Shaping a minibinder for a HicB family antitoxin

The surface this binder covers combines a helical face, where tyrosines and aliphatic side chains lie among charged ones, with strands that offer backbone hydrogen bonds and acidic groups. It belongs to a type II toxin-antitoxin system HicB family antitoxin from Bacteroidota. All structures and binding outcomes here are computed predictions, with no experimental measurements behind them.

Target sequence: MKSAHILNGDWKEGRSSIKTTLSIIVFEEDENYVMYCPALDLSGYGKDENEAYESFKVVLDEYFRYTTNKDTLKIDLKSLGWHVPKSKQKKASPPSMQHLLSTNDNFCRIFNDHAYKKIDKSFDIPALA

Starting binder, 85 residues: METKEEKLRKAKKEAYELGKKILERAERTGKGPTPEELEEASKLRRRIIELGMEQLAKVVAFIVKNTPSPSARRIIRDLLRELKE

Predicted structure:
């Protein structure tokens, strides 16, 4: 049906994925829980942590859908500070938290301005090349 | 009596207007969606899902929730352009 045009693209279908661990910063703002991922500069929002985490997973899935459909994921990750090796035998790795504090103003602001907790979660990401 | 296609067109227009408002404020102030805007988005997303358009609902969530991210704004602008079409 024609209505699926912008809905096209479960990025996992027909594409390899790899698991990577990403740090998530959890904090409260304006009566919402926010789950912020500094390595991707993406956020989810919810009324409690579980809802915020589910929200983040939706946002992450859309990010990968969009960037794989546009073939911009590798360029975007490099601009965010990821190491993206040229060899398909090596996996991409996120920037360190130390690097992000020096280069990501949004993360630096959140890190300095909020009481937060940090959790590490494993996610499937598209294989890069 | 509205058809499914008319309801979808209205939902896309609402998504565009809501996303544009939030984006423009974030560009001026750095601030993201208000609690009221998050609730408005949630109601809109529920209506979109009832129309069978779950992926569009995910697009709306992405647009609304990531306007504070300078890197995400490029993607958000492109998505808004696609919604307007």

Each design makes substitutions in the template, the best binder so far, and is compared with it. Substitutions carry forward only when a design becomes the new template.

Should I prioritize Ser69 to Ala when choosing which binders to make?

Prediction: No; modelled binding falls. This loop serine hydrogen bonds to both the backbone and side chain of target Asp41. Alanine still touches the aspartate but has no hydroxyl and loses both bonds, which probably explains the drop.

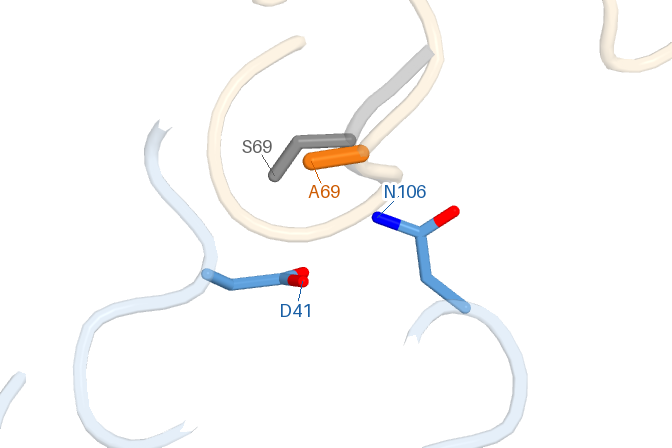
Ser69 to Ala near target Asp41 and Asn106, with the old side chain gray, the new one orange and target residues blue. Only one of the repeated predictions is pictured each time, with dashes for its possible hydrogen bonds; the text counts only contacts that most of the models share.

True or false: the design with Lys65 to Ile and Ala72 to Tyr binds less tightly than the template.

Prediction: True; it is expected to bind far less tightly. In helix 3, Ile65 keeps target Tyr45 and adds Ser43 and Val59, but loses lysine's hydrogen bond to target Ser55. In helix 4, Ala72 only grazes target Leu42, whereas tyrosine presses against target Leu40, Asp41, Leu42 and Tyr63 and bonds to the Leu40 backbone. Binder Ile75 loses target Tyr63, suggesting crowding, though neither substitution is tested alone.

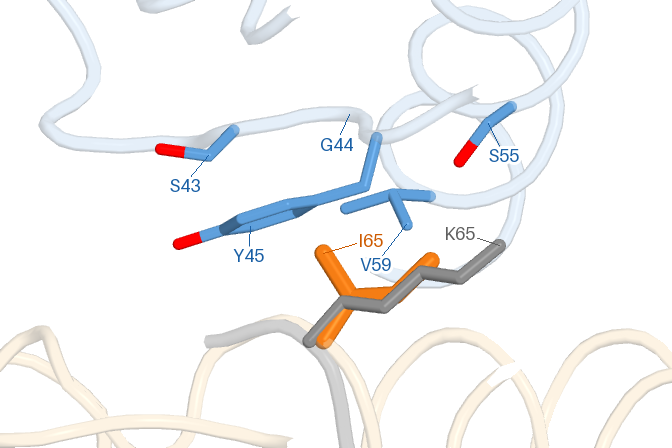
Lys65 to Ile near target Ser43, Tyr45, Ser55 and Val59.

What is the impact of Gln55 to Leu on binding strength?

Prediction: Computed strength decreases sharply. Gln55, in helix 3, lies against target Leu7 and Arg65 and hydrogen bonds to target Glu62. Leucine retains only the arginine contact, and binder Pro35, Phe62 and Lys65 also lose packing. The polar amide may help seat the helix.

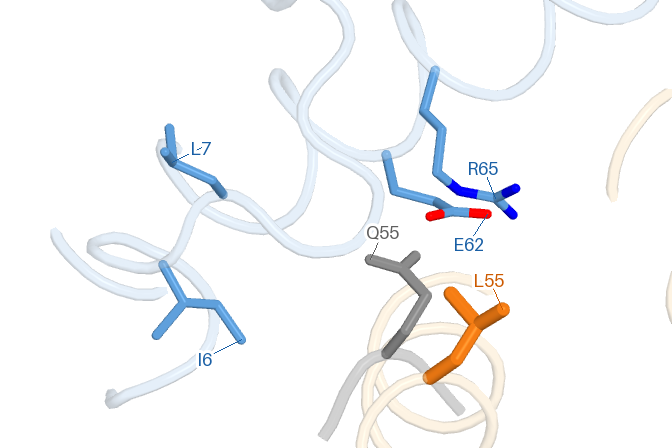
Gln55 to Leu near target Leu7, Glu62 and Arg65.

Does combining Gln55 to Lys with Lys58 to Glu weaken or strengthen the association?

Prediction: It greatly weakens the modelled association, leaving no reliable bound arrangement. Lys58, in helix 3, touches target Val58 and forms a salt bridge with target Asp61. Glutamate could repel that aspartate, but its effect cannot be separated from the loss of the binder's Gln55 amide.

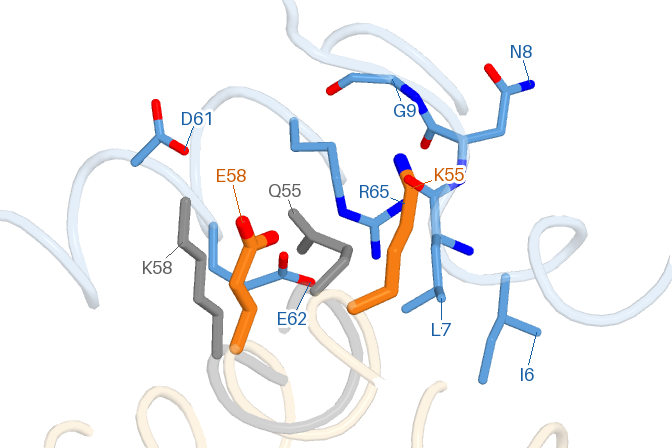
Gln55 to Lys and Lys58 to Glu, overlaid on the template's pose near target Leu7, Asp61, Glu62 and Arg65.

Should I prioritize Gln55 to Phe?

Prediction: No; expected binding falls steeply, and the binder cannot be placed with confidence. Like leucine, phenylalanine cannot supply glutamine's hydrogen bond to target Glu62, a plausible shared cause.

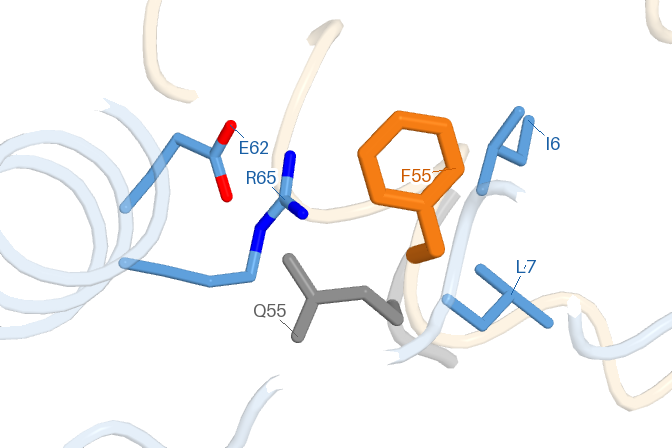
Gln55 to Phe, overlaid on the template's pose near target Leu7, Glu62 and Arg65.

True or false: Lys12 to Ser together with Arg74 to Trp loosens binding.

Prediction: True; computed binding is much weaker, with no dependable pose. Lys12, in helix 1, has no steady target contact, while Arg74, in helix 4, pairs with target Asp76. Losing that salt bridge is the likelier cause, although this design does not isolate it.

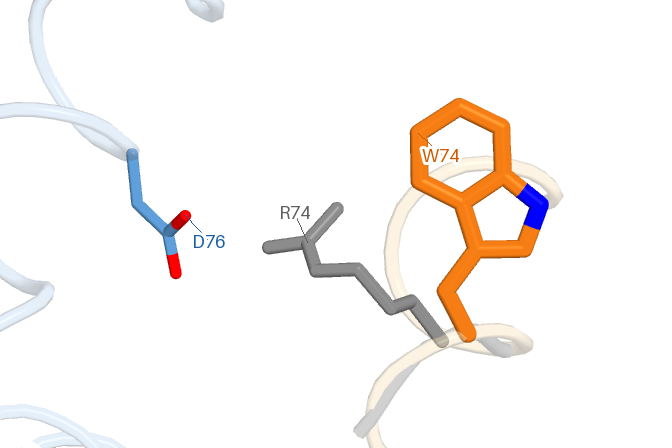
Arg74 to Trp, overlaid on the template's pose near target Asp76.

How does Phe62 to Ala affect binding strength?

Prediction: Modelled strength drops greatly, and the binder's placement becomes uncertain. From helix 3, Phe62 nestles among target Leu42, Val59, Glu62 and Tyr63. A methyl group probably leaves this largely hydrophobic patch unfilled.

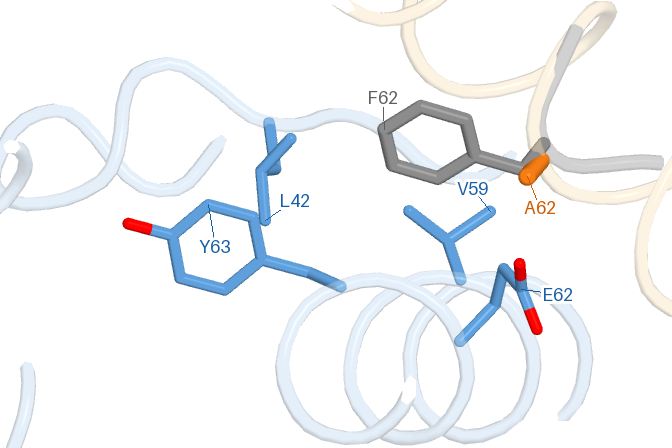
Phe62 to Ala, overlaid on the template's pose near target Leu42, Val59, Glu62 and Tyr63.

Does Phe62 to Leu weaken or strengthen the association?

Prediction: Neither; computed binding is about the same. Of the ring's target partners, leucine keeps Glu62 and Tyr63. Binder Val59 gains contact with target Glu62, while binder Met53 loses target Leu7. Set beside alanine, this suggests that hydrophobic bulk matters more than aromaticity.

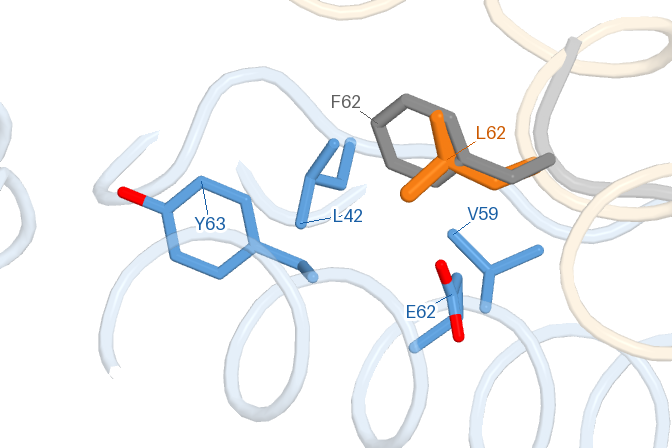
Phe62 to Leu near target Leu42, Val59, Glu62 and Tyr63.

Does Glu82 to Asp deserve priority?

Prediction: No; expected binding falls. Glu82, in helix 4, forms a salt bridge with target Lys70. Aspartate has the same charge but seems too short to reach, and touches target Ile6 instead. Binder Pro35 and Leu38 also lose their contacts.

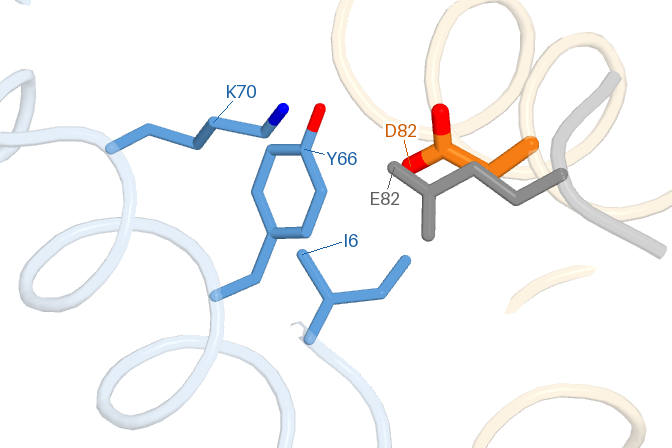
Glu82 to Asp near target Ile6, Tyr66 and Lys70.

True or false: the Asp78 to Asn design binds less tightly than the template.

Prediction: True; modelled binding is far weaker, and no convincing complex emerges. Asp78, in helix 4, hydrogen bonds to target Tyr66. Charge may matter, but asparagine can also hydrogen bond, so this contact does not fully explain the loss.

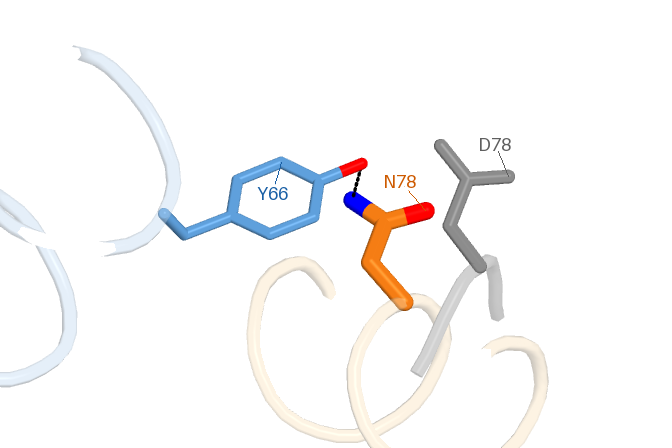
Asp78 to Asn near target Tyr66.

What do Met53 to Gln and Asn66 to His together do to binding strength?

Prediction: Computed strength decreases sharply, with no trustworthy pose. Both positions lie in loops. Met53 rests on target Leu7, while Asn66 touches target Leu42 and bonds to the backbone of target Ser43. Added polarity at the first position or a poorly fitting ring at the second could be responsible.

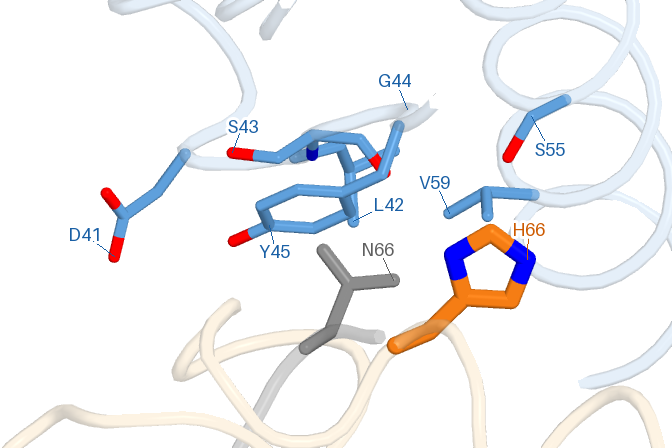
Asn66 to His near target Leu42, Ser43 and Gly44.

Does combining Pro35 to Lys with Lys65 to Asn weaken or strengthen the association?

Prediction: It strengthens the modelled association, and this design becomes the template. In helix 2, position 35 trades contact with target Asp30 for a salt bridge to target Glu31. Asn65 gives up the bond to target Ser55 but fits against target Gly44, Tyr45 and Val59, bonding to the Tyr45 backbone. Binder Lys31 also engages target Glu29 and Asp30, and the backbone of binder Pro33 bonds to target Asn32. Charge pairing and backbone recognition may both help, but the credit cannot be divided.

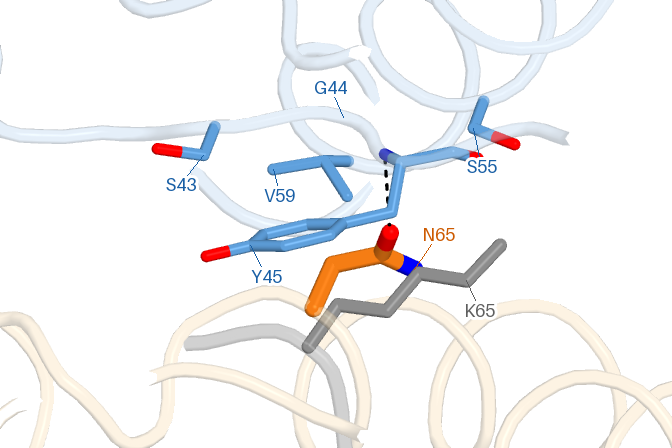
Lys65 to Asn near target Gly44, Tyr45, Ser55 and Val59.

Should I prioritize Pro68 to Arg?

Prediction: Yes; expected binding rises, and this design becomes the template. The loop proline only brushes target Tyr45 and Asn106. Arginine forms a salt bridge with target Glu29 and lies against target Ile110, so its length and positive charge both appear useful.

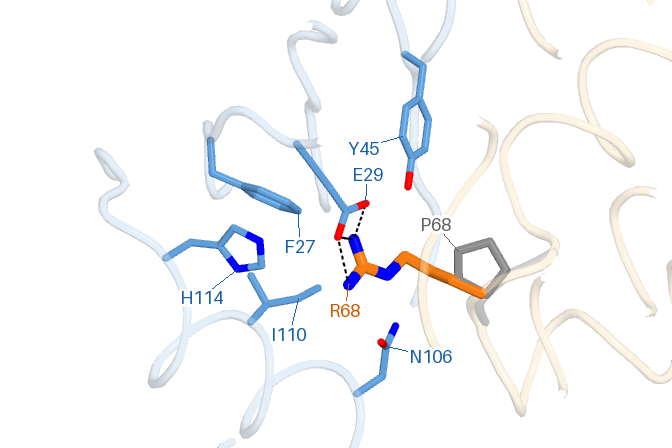
Pro68 to Arg near target Glu29, Tyr45, Asn106 and Ile110.

True or false: the Ala72 to Glu design binds less tightly than the template.

Prediction: True; computed binding is weaker. Alanine skims target Asp41 and Leu42, while glutamate sits against the leucine. Despite some gains elsewhere, binder Gly32 and Pro33 lose backbone hydrogen bonds, and binder Arg68 loses target Ile110. Together with the earlier tyrosine design, this suggests limited room, and the nearby aspartate may add repulsion.

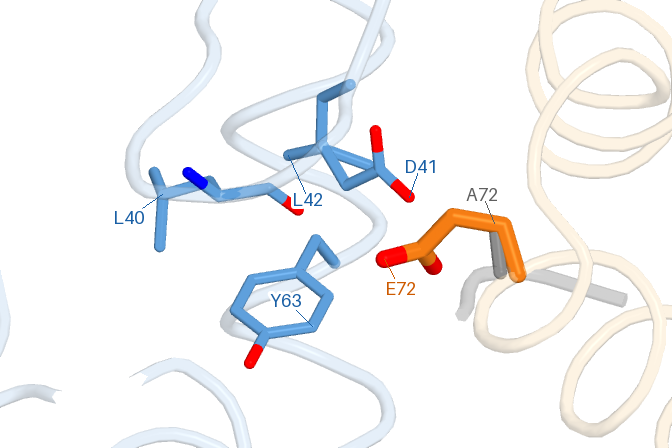
Ala72 to Glu near target Leu40, Asp41, Leu42 and Tyr63.

What is the impact of Leu79 to Thr on binding strength?

Prediction: Modelled strength is essentially unaffected. Leu79, in helix 4, leans on target Tyr66, which the smaller threonine scarcely reaches. Binder Glu82 gains a hydrogen bond to that tyrosine, perhaps offsetting the polar contacts lost by binder Gly32 and Lys58.

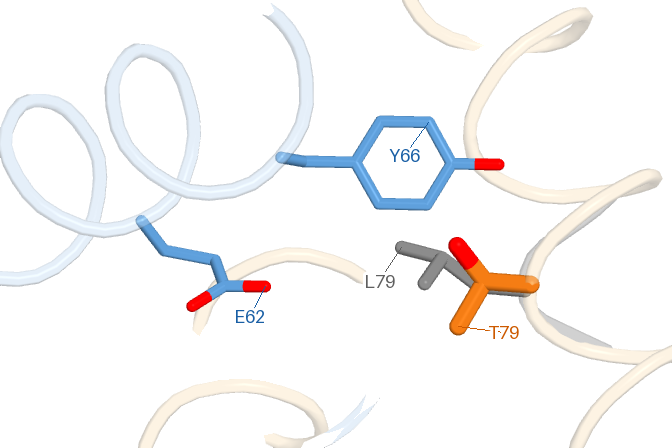
Leu79 to Thr near target Glu62 and Tyr66.

Does combining Phe62 to Arg with Ser69 to Trp weaken or strengthen the association?

Prediction: It weakens the computed association. Arg62 keeps the same target partners as leucine does, Glu62 and Tyr63, but brings charge to a largely hydrophobic patch. Trp69 abandons target Asp41 for Tyr36, Ser43, Asn106 and Ile110, hydrogen bonding to the serine. Binder Lys35 also loses its salt bridge. Either substitution could account for the decline.

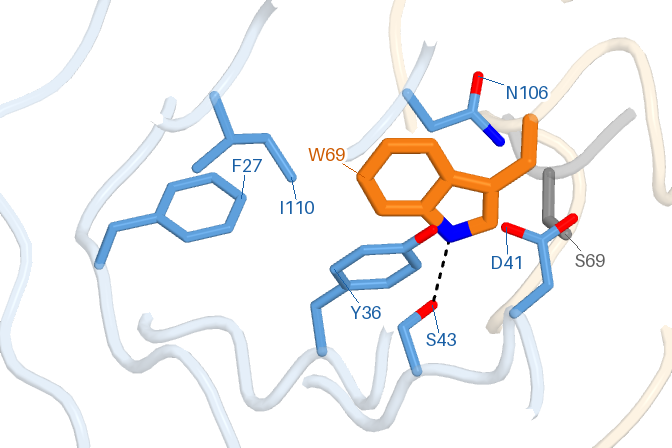
Ser69 to Trp near target Tyr36, Asp41, Ser43, Asn106 and Ile110.

Should I prioritize Leu38 to Met with Glu85 to Ala?

Prediction: There is no particular reason to; expected binding is about unchanged. In helix 2, methionine keeps leucine's contact with target Tyr45 but loses target Asn32, while binder Leu8 gains target Leu7. Terminal position 85 has no steady contact in either form.

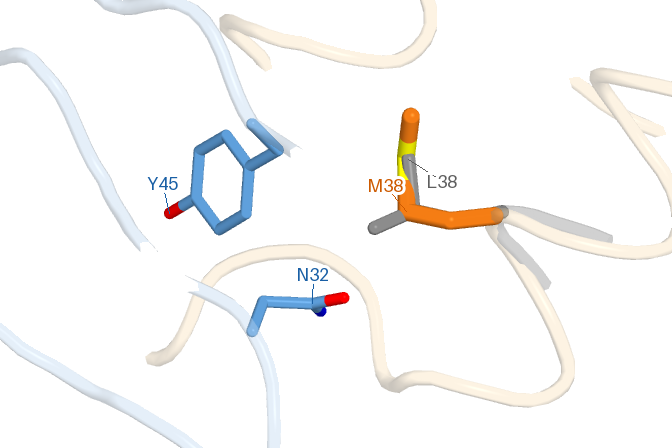
Leu38 to Met near target Asn32 and Tyr45.

The best design overall carries Pro35 to Lys, Lys65 to Asn and Pro68 to Arg. It is predicted to bind far better than the starting binder, with a confidently modelled interface.

Final sequence: METKEEKLRKAKKEAYELGKKILERAERTGKGPTKEELEEASKLRRRIIELGMEQLAKVVAFIVNNTRSPSARRIIRDLLRELKE

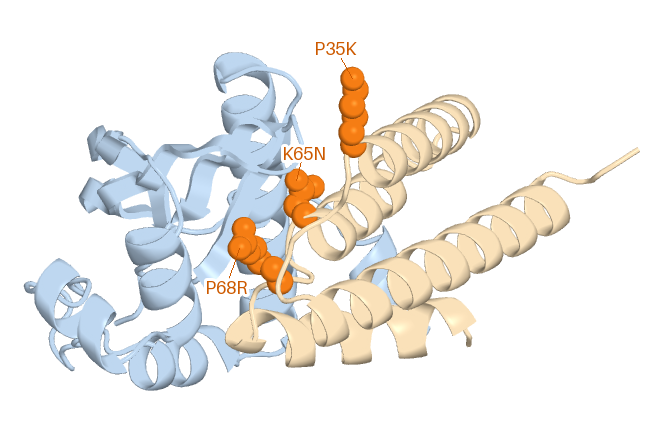
The whole final complex, with the target pale blue, the binder pale orange and side chains that differ from the start as orange spheres.

On the target's helices, the predictions favor a binder with a sizeable hydrophobic residue at 62, either phenylalanine or leucine, and glutamine at 55. They also favor keeping binder Asp78, the full reach of Glu82 and, on evidence from paired substitutions only, the positive charges of Lys58 and Arg74. Binder positions 38, 79 and 85 appear more tolerant.

Along the target's strands and acidic loop, the predictions favor binder Ser69 for bonding to target Asp41 and binder Arg68 for pairing with target Glu29. Binder Lys35 and Asn65 are favored as a pair, and Asn66 is probably worth keeping. They argue against hydrophobic replacements at binder position 55, a tiny side chain at 62, removing the hydroxyl at 69, and an acidic or probably any bulky residue at 72.